User: How does a small protein grip a site made largely of loops, where exposed greasy side chains sit among polar and charged groups? My target is a type II toxin-antitoxin system PemK/MazF family toxin from Sphingomonadales.

Target sequence: MIDLRRGDVVFYGERGEFTGKLRPGVIVQRESTLADSPSITVCGITSFSMPTHAARVALSPSPENGLEEQSFAMIDKIASISRSRVRRVFGHLNPDEINAIDRALRSWLQL

Starting minibinder sequence: QLAEFDLPRQNLSHMKRYLEYLAERREERARAGEPPSPEEEELYRLALEFFDWARRERGIDIGSLSPPKHLSGSEKDDIAAYFRQLVAAIRAAA

Modelled complex:
């Protein structure tokens, strides 16, 4: 059982019959629900920069976040996945990164 | 307009992977005896046009790029849109 926290940077598997490709993502689900939730809410992470995209939060590589190259959280690509698809935690966002994601989610979702 | 498009090496590498993906799709369809997909053929031509422009106008050697092994569905959608935007800007500047 993997202990999950909001702001964890994870590899997760895409849904598939055979070998799922592992994707990086960040957990954005309310912390208090993570221990027992059968579903985990994530935003995907990409290193592809799209200059006009409003729903990207830049994540610079750091030892803490575990990213190896300039990356972006895709705030418009929110997914609810089965807990079993979270394969590994490899980093955790710092508070400034979490706050930036929080601001982007509120804006994107008009909250 | 073209000056506003950032062309960092990691973006170009993802775009190269997409070109490879489209080439793979073309071969898969041919082996299966299937007709070409009009949308995939359009994107393939746009990707080739972009990289030809990049070689001629920016000195970018596609062979020097190190593409990722795989692209996610979200990345494919974004890259397809990006090729359309870039080639439209290239054609507008010609």

Model: It has to cover the greasy patches while giving buried polar groups a partner. Here, binder helices 1 and 3 flank target Phe48, helix 1 hydrogen-bonds to target Ser47 and Ser49, and binder Asp78 forms a salt bridge with target Arg56. All structures and binding outcomes are computed, not measured.

User: For the first round, would you expect E4Q+L65I+E75D to destabilise the complex?

Model: No, it is predicted to be far more stable, and this becomes the working design. Binder Gln4 gains a contact with target Thr52, the shorter Asp75 keeps the hydrogen bond to target Thr46, and position 65 stays off the interface. Elsewhere, binder Asp6 and Met15 engage target Ser49 and Phe48, while binder His14 lets go of target Ser47. No single edit can take the credit.

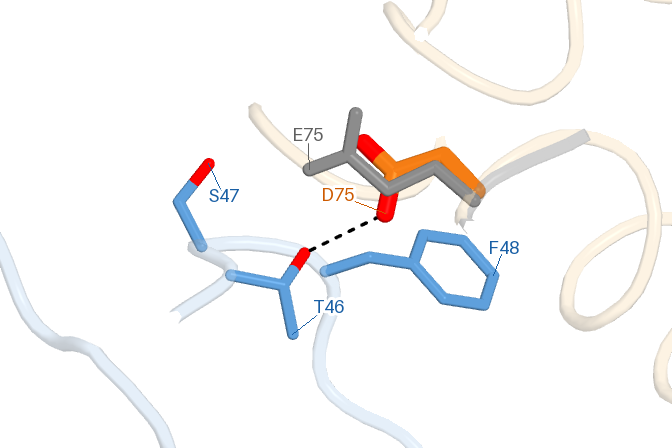
E75D near target Thr46, Ser47 and Phe48, with the old side chain gray, the new one orange and target residues blue. Only one of the repeated predictions is pictured each time, with dashes for its possible hydrogen bonds; the text follows the consensus of the predictions, so the two can differ.

User: Is Q4G+H70F a stronger or weaker binder than the working design?

Model: Far weaker, by prediction, with no reliable binding arrangement. Glycine removes the side chain touching target Thr52 and may loosen the binder's loop. Binder His70 only grazes target Lys21, so phenylalanine's effect is unclear.

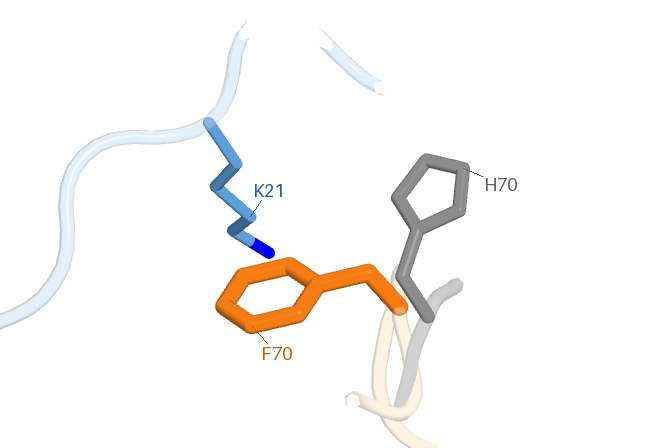
H70F by target Lys21, overlaid on the earlier pose.

User: Does S72Y+S74Y+I79F improve binding?

Model: No, predicted binding declines. Binder Tyr72 reaches target Lys21 and Arg23, and Phe79 still meets target Phe48, but Tyr74 loses serine's hydrogen bonds to target Lys77. The binder shifts, perhaps to accommodate the rings, and its Asp75 releases target Thr46.

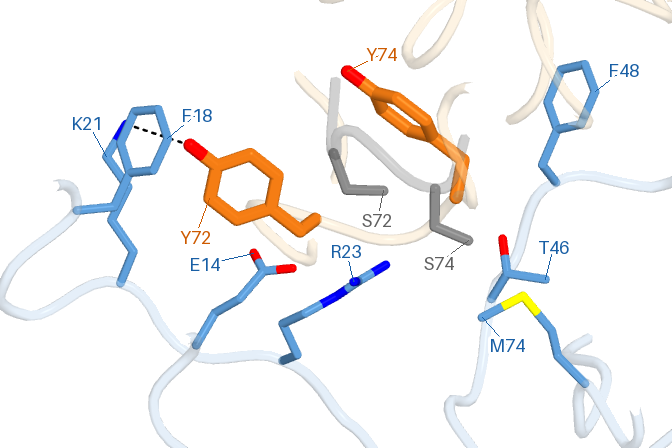
S72Y and S74Y with target residues including Lys21, Arg23, Thr46 and Met74.

User: What does F5Y do to target engagement?

Model: It probably weakens it. Either ring rests against target Thr52, but binder Asp6 loses its hold on target Ser49 and Pro51, and binder Tyr82 also leaves that proline. The added hydroxyl may nudge the binder's loop out of place.

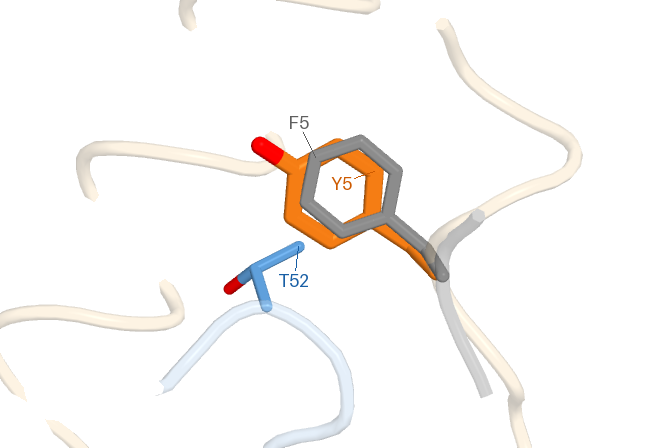
F5Y beside target Thr52.

User: How does D6E+D75E+Y82L bind compared with the working design?

Model: Much more weakly in the prediction, which finds no convincing pose. The edits lengthen the binder acids bonded to target Ser49 and Thr46 and remove the ring covering target Phe48, Met50 and Pro51. Glu75 makes its bond in the starting design, so the other edits look more suspect.

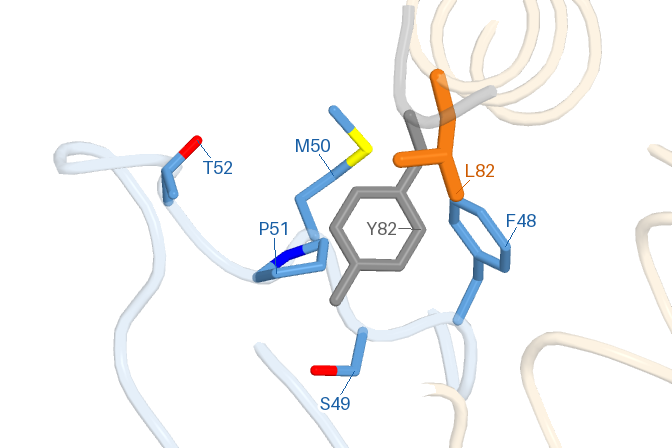
Y82L facing target Phe48, Met50 and Pro51.

User: Would you expect Q85N to destabilise the complex?

Model: Yes, it is likely destabilised. Binder Gln85 hydrogen-bonds to target Thr52, whereas asparagine, one carbon shorter, apparently cannot reach. Binder Gln4 and Asp6 lose their contacts too.

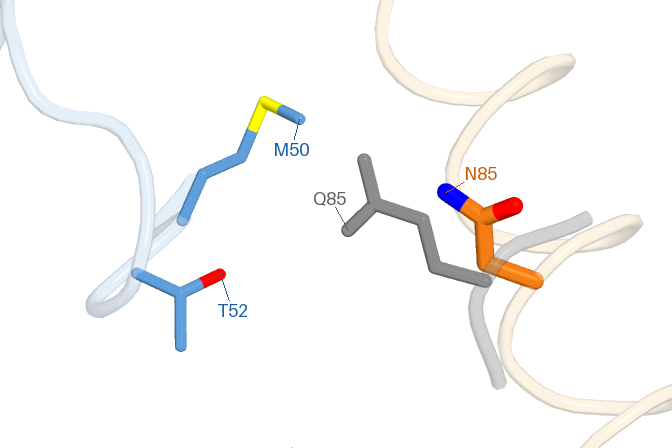
Q85N near target Met50 and Thr52.

User: Is D6G+I79L+A81D stronger or weaker?

Model: It is predicted to be far weaker, and its placement is uncertain. Glycine removes the side chain bonded to target Ser49, leucine reshapes the surface against target Phe48, and aspartate brings charge near the greasy target Met50. Any of these could contribute.

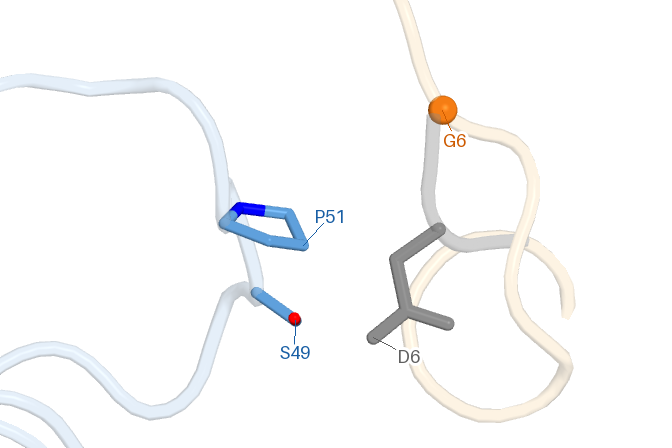
D6G beside target Ser49 and Pro51.

User: Does H14V+Y82H improve on the working design?

Model: No, modelled binding falls sharply, leaving no trustworthy pose. Binder His14 and Tyr82 both lie against target Phe48, and smaller replacements may leave that ring poorly covered.

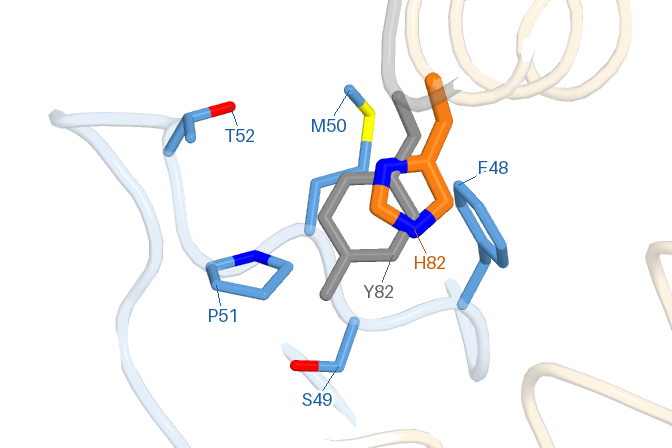
Y82H with target Phe48, Met50 and Pro51.

User: Predict the effect of Q10M+Y82H+Q85F on engagement.

Model: Probably far weaker engagement, without a dependable structure. Methionine replaces a binder amide lying against target Ser47, histidine shrinks the ring over target Phe48, and phenylalanine cannot make Gln85's hydrogen bond to target Thr52. That last loss would fit the Q85N result.

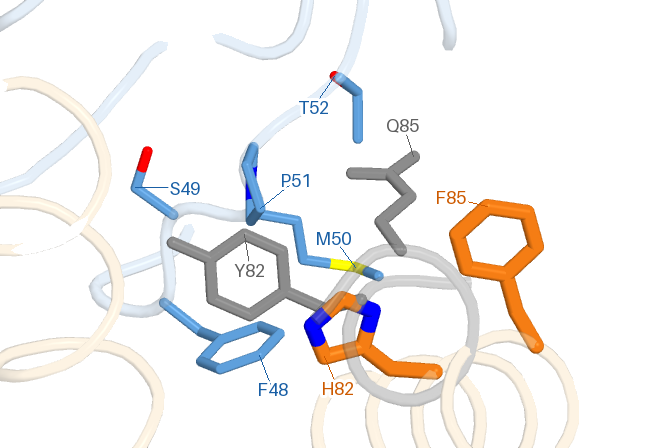
Y82H and Q85F along target Phe48 through Thr52.

User: How does P8S compare with the working design?

Model: It is predicted to bind more tightly and becomes the working design. Binder Pro8 only brushes target Ser49, and serine makes no lasting contact, yet binder His14 regains its hydrogen bond to target Ser47. Removing proline's backbone constraint may let helix 1 settle better.

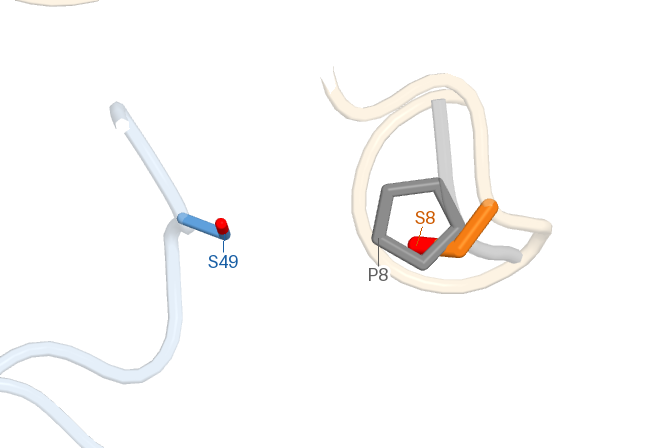
P8S near target Ser49.

User: Would N11K+A81L destabilise the complex?

Model: Yes, it is likely much less stable, and no clear pose emerges. Binder Asn11 nestles against target Phe48 and hydrogen-bonds to the backbone of target Ser49, a fit that long, charged lysine may not reproduce. Leucine also adds bulk where binder Ala81 skims target Met50.

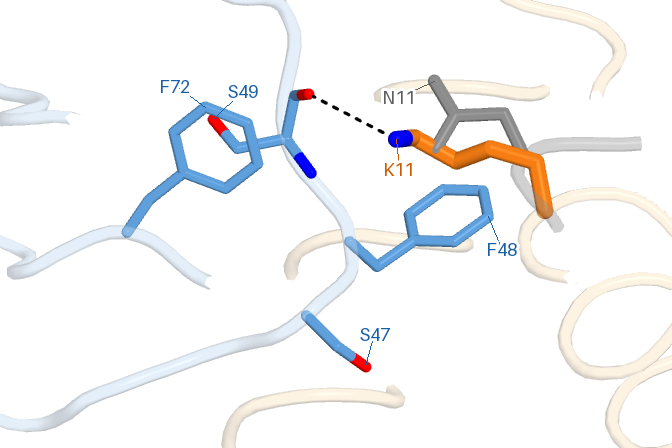
N11K beside target Ser47, Phe48 and Ser49.

User: Is M15E+S74F+I79P a stronger binder or a weaker one?

Model: A far weaker one, as modelled, with its position unresolved. Binder Met15 and Ile79 both touch target Phe48. Glutamate puts charge by that ring, proline may break helix 3, and phenylalanine could crowd binder Ser74's backbone bond to target Lys77.

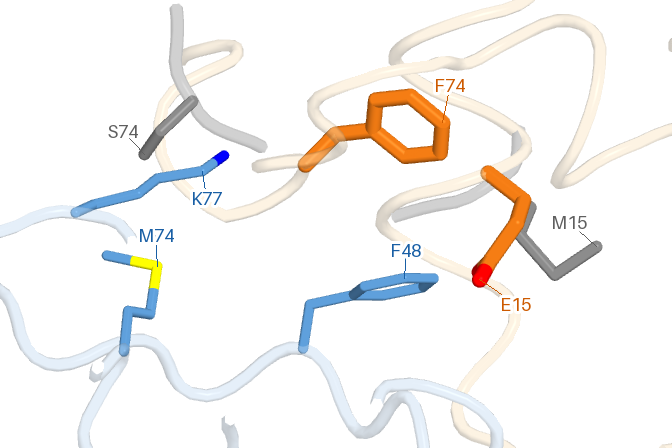
S74F and M15E with target Phe48, Met74 and Lys77, overlaid on the earlier pose.

User: Does H70W+D77H+Y82N improve binding?

Model: No, computed binding declines. Binder Trp70 trades a faint contact with target Lys21 for one with Leu22, and binder His77 loses aspartate's light touch on target Lys77. Binder Asn82 still meets target Phe48 but no longer Met50, so the complex can form without tyrosine, though perhaps with less greasy surface covered.

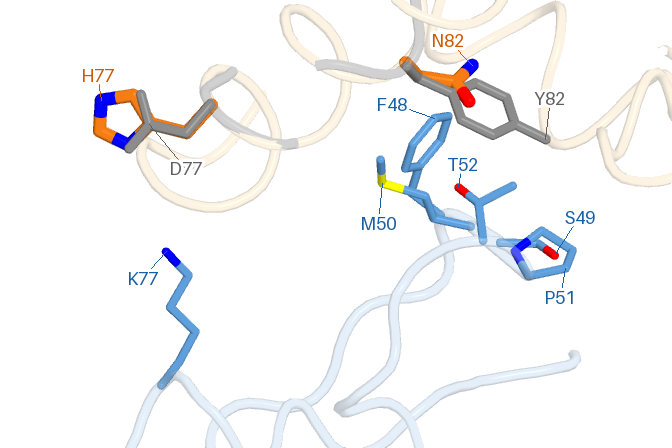
Y82N and D77H with target Phe48, Met50 and Lys77.

User: What would D6E+I79M do to engagement?

Model: Probably weaken it greatly. Binder Glu6 still bonds to target Ser49, and Met79 still touches target Phe48. However, binder Phe5, Ser74 and Asp78 lose contacts with target Thr52, Lys77 and Phe48, respectively. The longer side chains may keep their partners at their neighbours' expense.

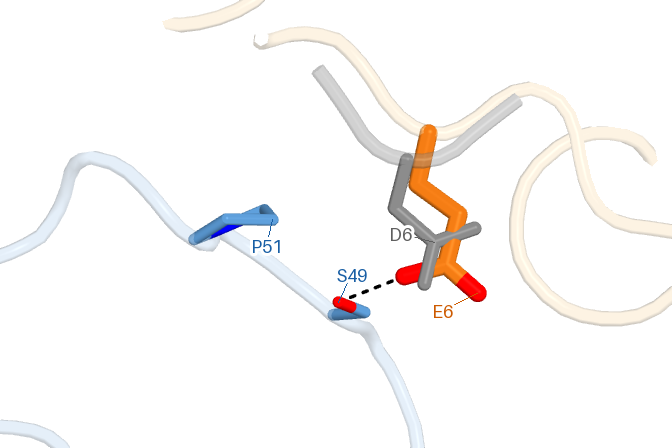
D6E beside target Ser49 and Pro51.

User: How does Q4L+K76R bind relative to the working design?

Model: More tightly, according to the prediction, so both edits carry forward. Binder Leu4 only grazes target Pro51 and Thr52, where glutamine rests against the threonine, and neither residue at binder position 76 holds a target contact. The contacts do not explain this gain.

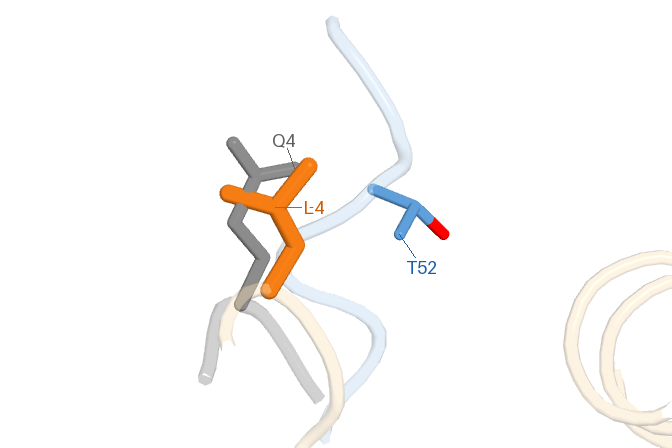
Q4L near target Thr52.

User: Would you expect L4M+N11Y to destabilise the complex?

Model: Yes, severe destabilisation is predicted, with no credible pose. Binder Leu4 is peripheral, so suspicion falls on replacing Asn11. Like lysine, tyrosine may be too large to preserve the bond to target Ser49's backbone, though neither is tested alone.

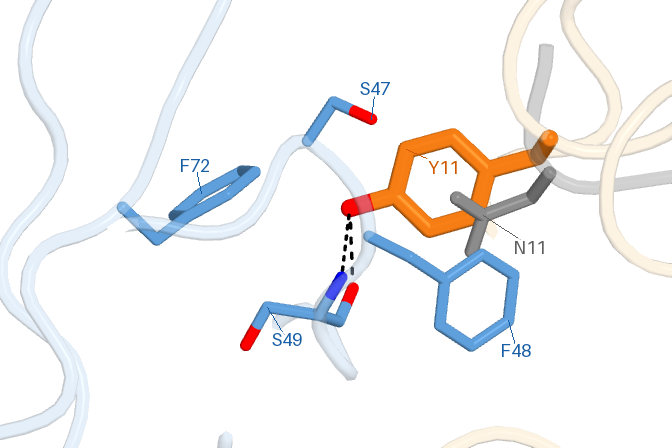
N11Y beside target Ser47, Phe48 and Ser49.

User: Is D6Q+I79T stronger or weaker than the working design?

Model: It is expected to be far weaker, with no well-defined complex. Glutamine lengthens and neutralises the binder side chain bonded to target Ser49, while threonine offers target Phe48 a smaller, more polar partner than isoleucine.

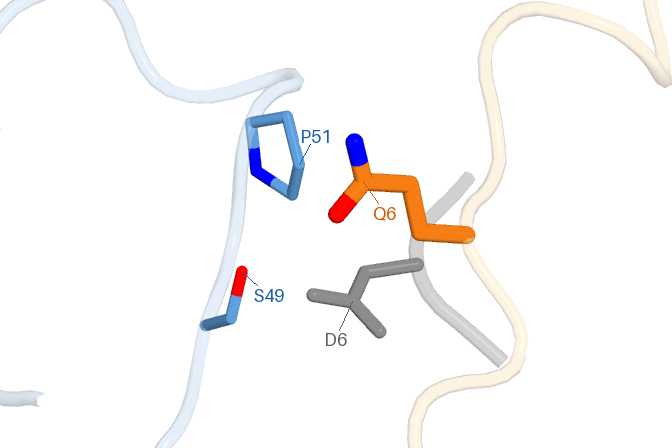
D6Q by target Ser49 and Pro51, overlaid on the earlier pose.

User: Which design comes out best overall?

Model: The one carrying E4L+P8S+L65I+E75D+K76R. It is predicted to bind far better than the start, with a confidently modelled interface.

Final sequence: QLALFDLSRQNLSHMKRYLEYLAERREERARAGEPPSPEEEELYRLALEFFDWARRERGIDIGSISPPKHLSGSDRDDIAAYFRQLVAAIRAAA

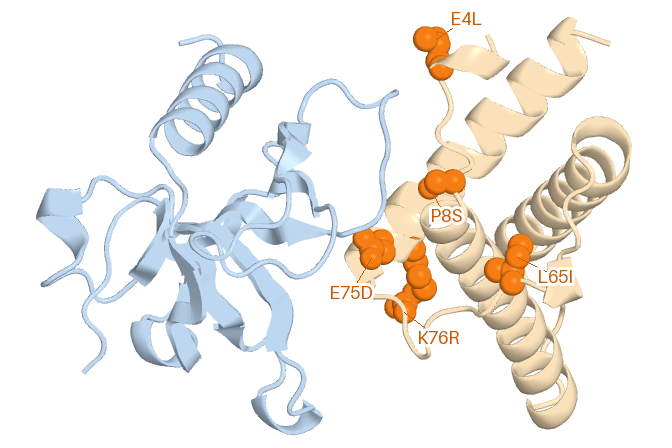
The final complex, with the target pale blue, the binder pale orange and side chains that differ from the start as orange spheres.

User: What does this target want from a binder?

Model: The predictions favor enclosing target Phe48 with binder His14, greasy Met15 and Ile79, and aromatic Tyr82, which also covers target Met50. Around that core, they favor polar groups of matched length: binder Asp6 and Asn11 for target Ser49, Gln10 and His14 for target Ser47, Asp75 for target Thr46, and Gln85 for target Thr52, beside the plain ring of binder Phe5. Binder Asp78 pairs with target Arg56 and Lys77, and a small binder Ser74 also bonds to that lysine.

The gains come with edits at the margins and a shorter acid at binder position 75. The predictions argue against a hydroxyl on Phe5, a shorter amide at 85, bulk at 11 or 74, and replacing Asp6, Ile79 or Tyr82. Only the first two rest on single edits; the others are inferred from combinations.